# Nanobody edits against a bacterial FCP1 homology domain-containing protein

Target, a bacterial FCP1 homology domain-containing protein (possibly a single domain of it): MPVNNKILFILDLDHTLIYGSYAQKEPAEFLFQHNKYLKVYKRNLAEDLVRLCRNKGDIIVYTTALRGYAKTICKRLEINPTELLSRKHCKVKNGSHKKQMKQEWLEQYEKIIVIDDSPNVWLLENEKVDFLVPIEFRGEKEDMGLVKIIEQIEIL

Starting nanobody (numbered sequentially, not by an antibody scheme): QVQLQESGGGLVQAGGSLRLSCTVSGRTISDLTFGWFRQAAGKGREFVAAMTGSSGRPYHTDSVKGRFTISKDSAKNTMYLQMNSLKPEDTAVYYCAHLGIVYSRRRPEQVYNWGQGTQVTVSS

Structure prediction before any mutation:
């Protein structure tokens, strides 16, 4: 079988593409209300990042959040990932949820790019895997934290 | 030291156009990441558009897509924001900014180097 030369992008959600908050005085763009108290806000250029990644390869979403919350975010950002991994897919180590690389991803793709503001949740590093670590998104209207990430993807 | 100066603001009727300029001194703009931002009276400053230094690819917030265009002229060391089809809602002080990163408390933080701003007023 011919090997797909496409890049795999593994996207985090919270503090990378969106921010959930109970009180934000002058927040970034409202995306949706999750429950009576929790509102979710979109990071500037989040959809541009998703489109750029889709143009260059496949997208997987991997989050420590619960599945329902993650599905709603993916729908509202039009991510349409080939896989959505949520909290139930994380390994519990020392009382915290950790993310793991799947062997089949390492076998199927020539390059894997993880976009995650918190790379320390990943258990393993591999030479095939590059981490692009944006500054943590905290719901600010003036955030430009994805611009440097987009620049790095553009040159792939 | 990088210094930024905006110009081109003013009063314009709805449906009109303006071009804002941001002249940079102290460094060449070829490798700098820039953004345009705006602040309406009584509101926080919000992102409008950005351009990456290396590729020069433009990005715009949804509310201005199709109406505003960020660009640069490296020979003149100047960034531009072309604003067409202006609406009263576009009334604000417009700022250009250069993005820097400062490492503090074990995590990087964004630090903006701001211009002084230029007022854009769109009358109905």
């Amino acid at each position: 079988m011919p090997v797909n030369n496409k890049i795999l992008f593994i996207l985090d959600l919270d503090h990378t593409l969106i921010y959930g908050s109970y009180a934000q005085k002058e927040p970034a763009e409202f995306l949706f209300q999750h429950n009576k108290y929790l509102k979710v806000y979109k990071r500037n250029l989040a959809e541009d990042l998703v489109r750029l990644c889709r143009n260059k390869g496949d997208i997987i979403v991997y989050t420590t959040a619960l599945r329902g919350y993650a599905k709603t975010i993916c729908k509202r950002l039009e991510i349409n990932p080939t896989e959505l991994l949520s909290r139930k897919h994380c390994k519990v180590k020392n009382g915290s949820h950790k993310k793991q690389m799947k062997q089949e991803w390492l076998e199927q793709y020539e390059k894997i790019i993880v976009i995650d503001d918190s790379p320390n949740v990943w258990l393993l590093e591999n030479e095939k895997v590059d981490f692009l670590v944006p500054i943590e998104f905290r719901g600010e209207k003036e955030d430009m934290g994805l611009v440097k990430i987009i620049e790095q993807i553009e040159i792939l | 030291q990088v210094q930024l100066q905006e110009s081109g603001g003013g009063l314009v009727q709805a449906g009109g156009s303006l071009r804002l300029s941001c002249t940079v001194s102290g460094r060449t703009i070829s490798d700098l990441t820039f953004g345009w931002f705006r602040q309406a009276a009584g509101k926080g400053r919000e992102f409008v558009a950005a351009m990456t230094g290396s590729s020069g690819r433009p990005y715009h917030t949804d509310s201005v897509k199709g109406r505003f265009t960020i660009s640069k002229d490296s020979a003149k060391n100047t960034m531009y924001l072309q604003m067409n089809s202006l609406k009263p809602e576009d009334t604000a002080v417009y700022y250009c900014a250069h993005l820097g990163i400062v490492y503090s408390r074990r995590r990087p933080e964004q630090v903006y180097n701001w211009g002084q701003g230029t007022q854009v007023t769109v009358s109905s």

All structures and binding effects described here were predicted computationally, not measured in the laboratory.

## Trial 1: S55R

Binder S55, in CDR2, formed a hydrogen bond with E154 on a target helix. The predicted outcome of S55R was a loss of binding relative to the starting design, which remained the parent. The variant could not be placed reliably on the target. Arginine might seem a natural partner for glutamate, but charge complementarity alone evidently did not make up for replacing the short serine.

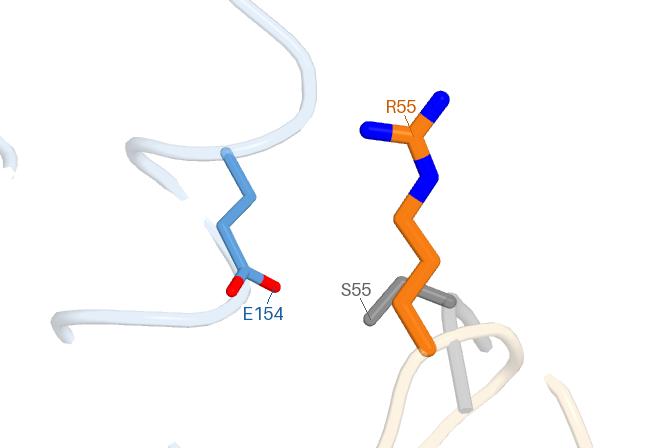
S55R near target E154, with the old side chain in gray, the new one in orange and target residues in blue. These views use one predicted model apiece and draw its polar contacts as dashes; the text counts only contacts that most of the models share.

## Trial 2: G53A/S55R/E109S

In CDR2, G53 grazed target E151 and S55 hydrogen-bonded to target E154, while E109 in CDR3 lay at the edge of target I135. The G53A/S55R/E109S variant probably bound better, according to the prediction, and became the parent.

R55 rested against target E154 and I155, whereas A53 and S109 remained marginal contacts. Binder T33 gained a hydrogen bond to target E151, and binder A50 met target V147. Because S55R alone had fared worse, the gain presumably depended on one or both of its companions. Alanine may have steadied CDR2, or removing a glutamate may have suited this acidic surface.

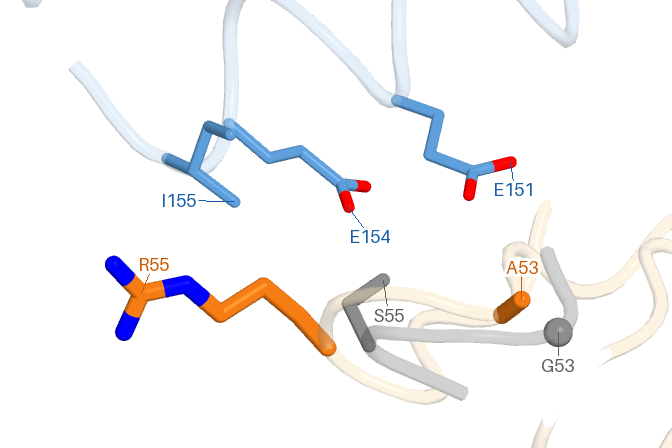
S55R and G53A with target E151, E154 and I155.

## Trial 3: Y112N

Y112, in CDR3, hydrogen-bonded to the backbone of target E142 and M144 and lay against the methionine. With Y112N in place, the target was predicted to be engaged far worse than by the parent, and the edit was dropped. No dependable bound arrangement emerged. Asparagine can form hydrogen bonds, but it probably lacked both the reach to this target loop and a broad face to cover M144.

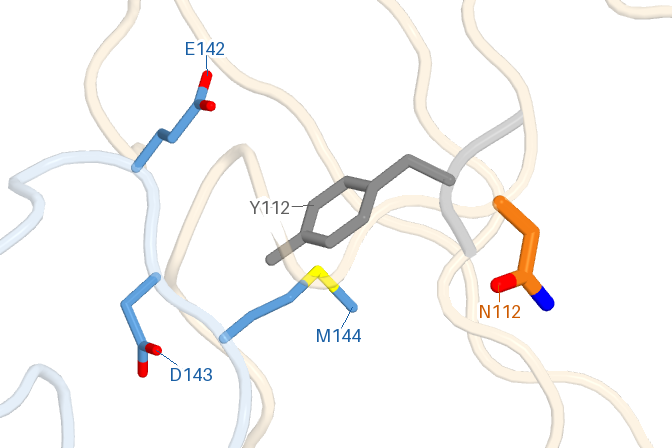
Y112N laid onto the parent's pose, with target E142, D143 and M144.

## Trial 4: T52N

T52, in CDR2, sat against target E151 and E154 and hydrogen-bonded to the latter. Incorporating T52N was predicted to reduce affinity sharply, so threonine stayed. The variant's position on the target was uncertain. Threonine's compact pairing of a hydroxyl and a methyl may fit against this helix in a way that a longer amide cannot.

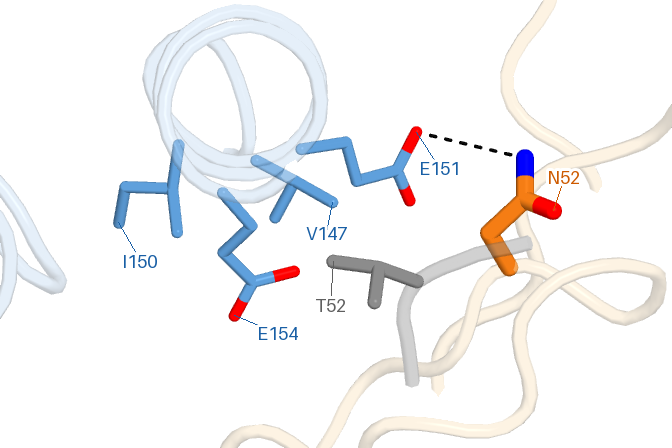
T52N with target V147, I150, E151 and E154.

## Trial 5: Y59E

Y59, in CDR2, contacted target L45, D48, I150 and E154, and hydrogen-bonded to E154. The computed outcome of Y59E was a large loss of binding, and the parent was kept. No convincing complex was obtained. The edit likely did harm both by removing an aromatic ring from the nonpolar L45 and I150 and by placing a negative charge between the acidic D48 and E154.

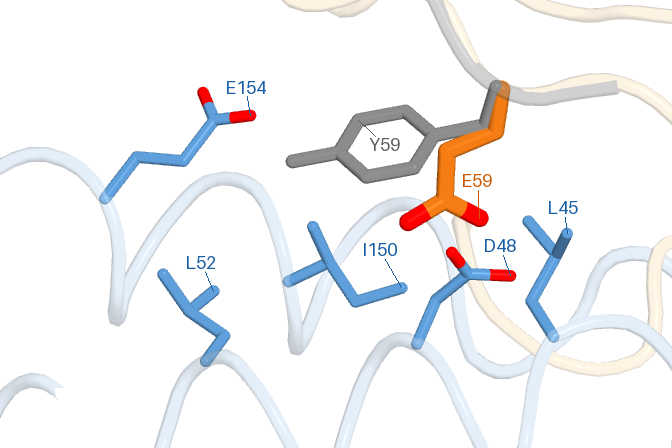
Y59E laid onto the parent's pose, with target L45, D48, L52, I150 and E154.

## Trial 6: R57T

R57, in CDR2, leaned on target E154, although the starting design's salt bridge between them was absent in this parent. The R57T variant was predicted to bind better and was carried forward. T57 hydrogen-bonded to E154, suggesting that a short, well-placed hydroxyl served this glutamate better than a flexible cation. The gain came even though binder R55 now lay near the similarly charged target K56.

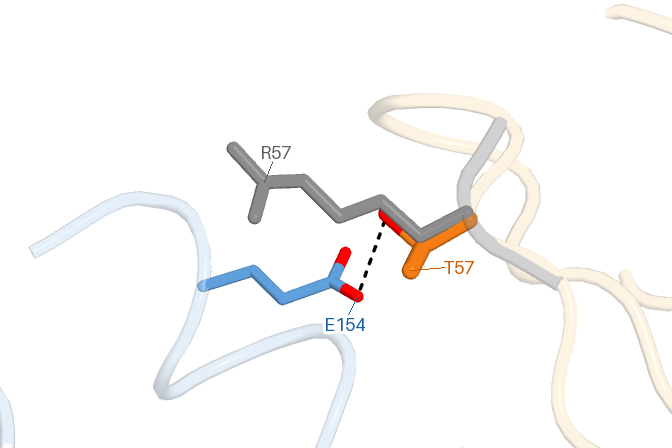
R57T with target E154.

## Trial 7: G35Q/R55Y/Y112H

G35, in CDR1, only brushed target M144. Binder R55 lay against target E154, hydrogen-bonded to its backbone and sat near target K56. Binder Y112 held the target backbone at E142 and M144 and covered the methionine. With G35Q/R55Y/Y112H in place, modelled binding was far weaker than the parent's, and the edits were discarded.

The variant had no trustworthy placement. Shortening Y112 was a plausible cause, given Y112N, but glutamine could also have crowded M144, and the effects could not be separated.

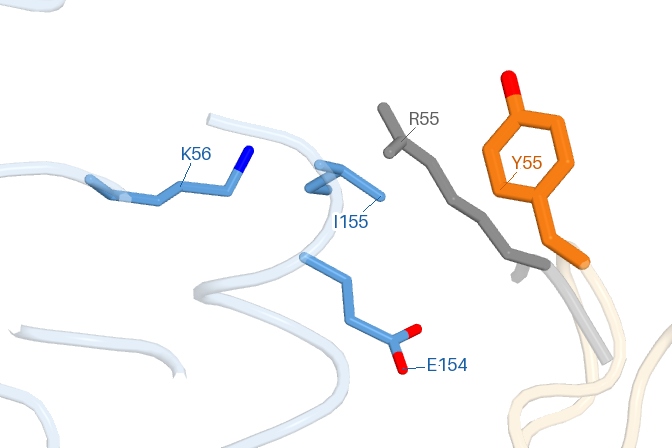
R55Y laid onto the parent's pose, with target K56, E154 and I155.

## Trial 8: L99D/S109F/Q110H

Within CDR3, L99 contacted target M144, Q110 contacted target I135, and S109 skimmed that same isoleucine. Incorporating L99D/S109F/Q110H was expected to reduce affinity greatly, and none of the edits was retained. The binding geometry was left unresolved. A carboxylate beside the nonpolar M144 would be costly to bury, although the new rings near I135 may also have contributed.

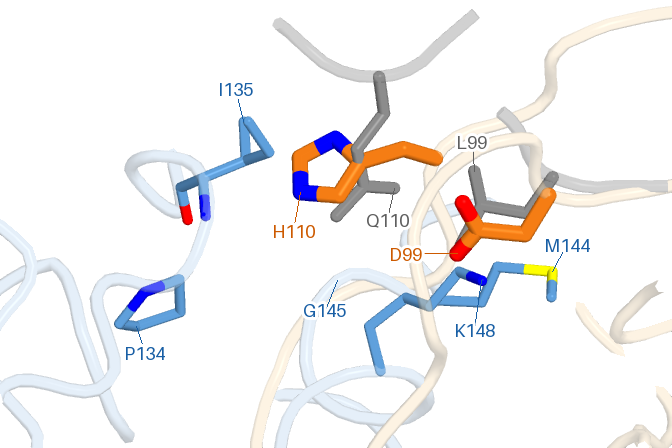
Q110H and L99D laid onto the parent's pose, with target P134, I135, M144, G145 and K148.

## Trial 9: S54F

S54, in CDR2, touched target E151 and hydrogen-bonded to it through the binder backbone. The predicted outcome of S54F was a large loss of binding, leaving the parent unchanged. No reliable complex was found. A rigid, hydrophobic ring was probably ill suited to the glutamate-rich face of this helix and may have displaced the loop.

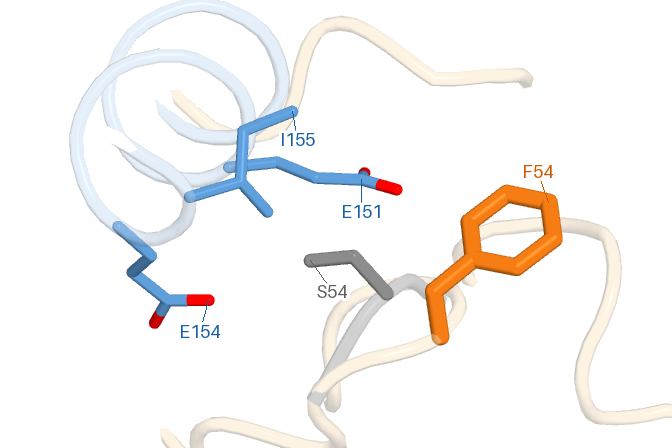
S54F laid onto the parent's pose, with target E151, E154 and I155.

## Trial 10: G35W/A53Y/R55Y

Binder G35 lay just within reach of target M144, and the backbone of binder A53 hydrogen-bonded to target E151. Binder R55 contacted target E154 and its backbone, near target K56. The G35W/A53Y/R55Y variant probably bound far worse, by the prediction, and was set aside.

It did not settle into a credible pose. Large aromatics in place of glycine and alanine could have obstructed close approach to the target, but no edit was tested alone.

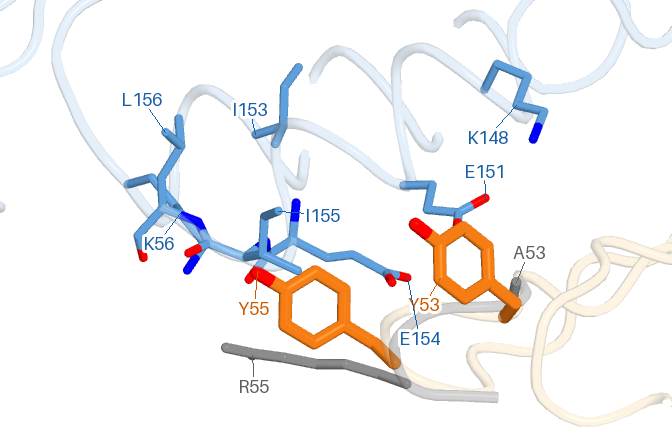
R55Y and A53Y laid onto the parent's pose, with target K56, K148, E151, I153, E154, I155 and L156.

## Trial 11: I101V

I101, in CDR3, rested on target K148. With I101V in place, the target was predicted to be engaged about as well as by the parent, which was retained. Valine kept the K148 contact, suggesting that the extra carbon of isoleucine added little.

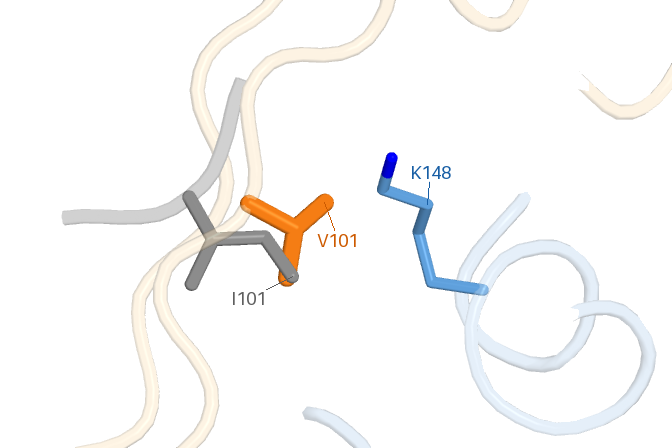
I101V with target K148.

## Trial 12: S54K

Binder S54 still contacted target E151 and offered it a backbone hydrogen bond. Incorporating S54K was predicted to boost affinity, and this variant became the parent.

K54 itself made no persistent target contact, so direct pairing did not explain the gain. Elsewhere, binder T33 came against target E151, and framework K65 formed a salt bridge with target D48. Unlike phenylalanine, a flexible lysine can remain in solvent, where its charge may have complemented the acidic helix from a distance.

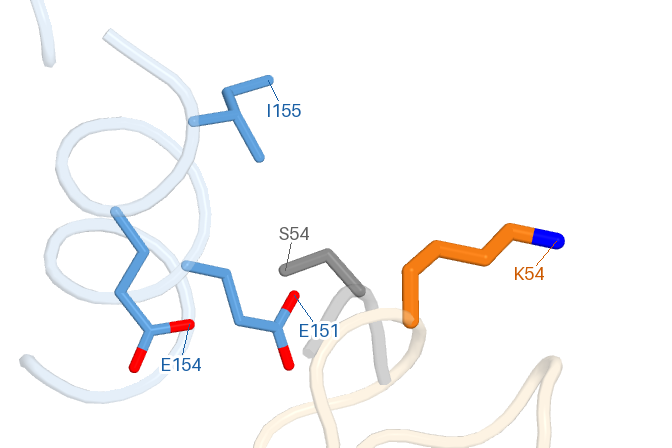
S54K with target E151, E154 and I155.

## Trial 13: Y59H

Binder Y59 lay across target L45, D48 and I150 and hydrogen-bonded to target E154. The modelled outcome of Y59H was a large loss of binding, and tyrosine was kept.

H59 still met L45 and I150, but hydrogen-bonded to D48 instead of E154. Binder T33 no longer nestled against target E151, and binder P108 lost target I135. Together with Y59E, this suggested that the site needed tyrosine's full ring and its reach to E154.

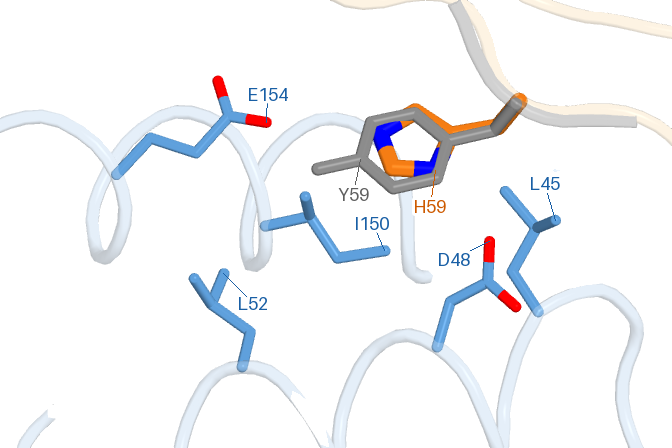
Y59H with target L45, D48, L52, I150 and E154.

## Trial 14: T33G/A53N/I101V

T33, in CDR1, contacted target V147 and E151 and hydrogen-bonded to target K148 and E151. The backbone of binder A53 also bonded to E151, while binder I101 touched K148. The T33G/A53N/I101V variant was predicted to bind far worse and was not adopted.

Its binding mode could not be established. Since I101V had been neutral in an earlier parent, the likelier causes were loss of the threonine side chain, crowding by asparagine, or both.

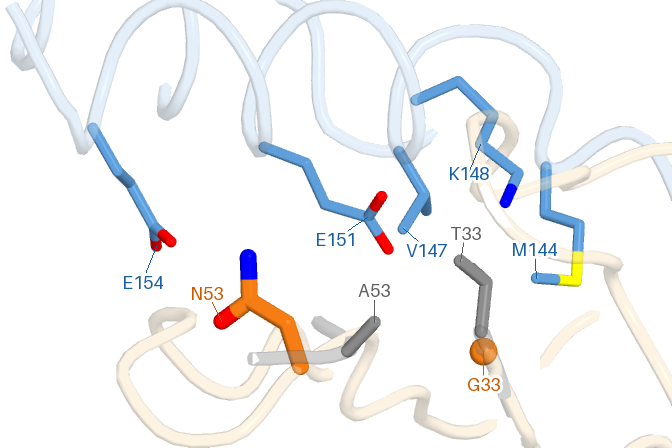
T33G and A53N laid onto the parent's pose, with target M144, V147, K148, E151 and E154.

## Trial 15: L99P

L99, in CDR3, lay against target M144 and K148. With L99P in place, the target was predicted to be engaged better than by the parent, and the edit was carried forward.

P99 retained only the M144 contact. Binder I101 reached target I135, the backbone of binder K54 bonded to target E151, and binder R107 approached the like charge of target R138. Binder T33 lost its hydrogen bond to target K148 and its close fit against E151, and the salt bridge from binder K65 to target D48 disappeared. These mixed changes did not clearly explain the gain. Proline may have stiffened the base of CDR3 while keeping a nonpolar surface beside M144.

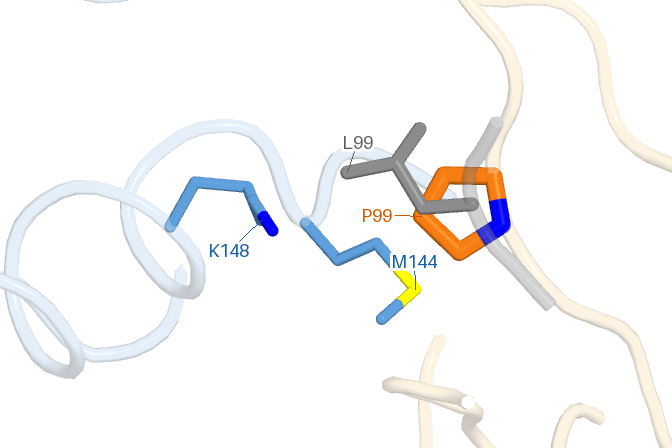
L99P with target M144 and K148.

## Trial 16: F34M

F34, in CDR1, had only glancing contact with target M144. Incorporating F34M was not predicted to alter affinity appreciably, so the parent stood. M34 was equally peripheral. Binder T33 regained its fit against target E151, while binder K54 lost its backbone bond to that residue. This side chain usually faces the nanobody core, which may explain why another hydrophobic residue made little difference.

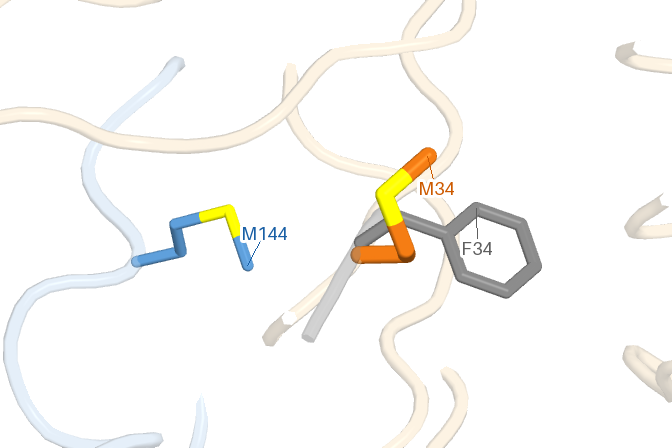
F34M with target M144.

## Trial 17: A50M/P108M/S109M

A50, in CDR2, contacted target V147. In CDR3, P108 rested on target I135, with S109 at its fringe. The predicted outcome of A50M/P108M/S109M was a large loss of binding, and the edits were rejected.

M50 reached target L45, M144 and V147, while M108 and M109 kept their predecessors' contacts. However, framework F47 lost its backbone hydrogen bond with target K141 and its contact with target E142, and binder T52 lost target E151. M50 may have wedged the surfaces apart, although its effect was not isolated.

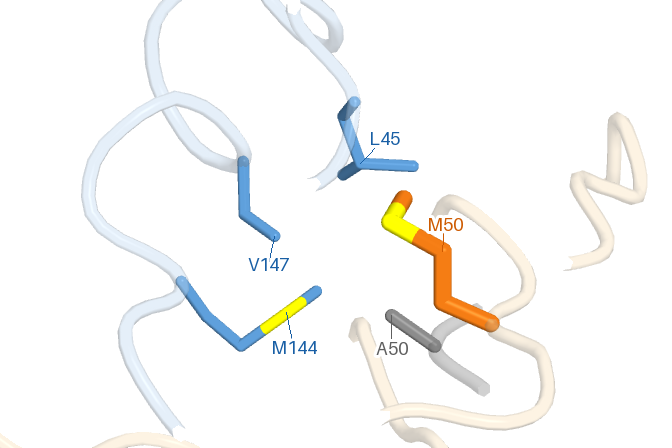
A50M with target L45, M144 and V147.

## The final design

The best design came from trial 15 and carried G53A/S54K/S55R/R57T/L99P/E109S. It had a confidently modelled interface and was predicted to bind far better than the starting nanobody.

Final sequence: QVQLQESGGGLVQAGGSLRLSCTVSGRTISDLTFGWFRQAAGKGREFVAAMTAKRGTPYHTDSVKGRFTISKDSAKNTMYLQMNSLKPEDTAVYYCAHPGIVYSRRRPSQVYNWGQGTQVTVSS

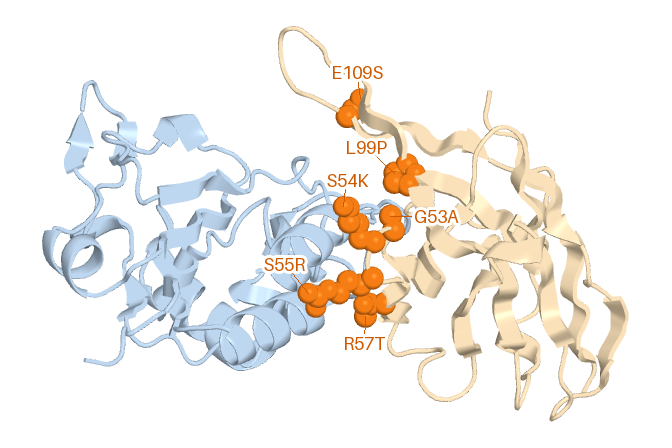
The whole final complex, with the target in pale blue, the binder in pale orange and side chains that differ from the start as orange spheres.

## What the target wants from a binder

The predictions favored short hydroxyl side chains at binder positions 33, 52 and 57, facing target E151 and E154, and a tyrosine at 59 spanning target L45 and I150 to reach E154. Binder positions 53 to 55 added hydrogen bonds involving the backbone. Positive charge helped at 54, but arginine at 55 was favored only alongside other edits, and threonine outperformed it at 57.

Around target M144, the models favored a tyrosine at binder 112 that reached the target backbone and a nonpolar residue, preferably proline, at 99. Framework F37 and F47 completed this patch, and binder I101, P108 and Q110 covered target I135. Salt bridges joined binder D62 to target K42 and binder R107 to target E136, although neither was tested.

The predictions argued against shortening either tyrosine, replacing binder T52 with an amide, or placing an acid at 59 or an aromatic at 54. Less certainly, because the evidence came from combined edits, they disfavored bulk at binder 35, 50 and 53, glycine at 33 and an acid at 99.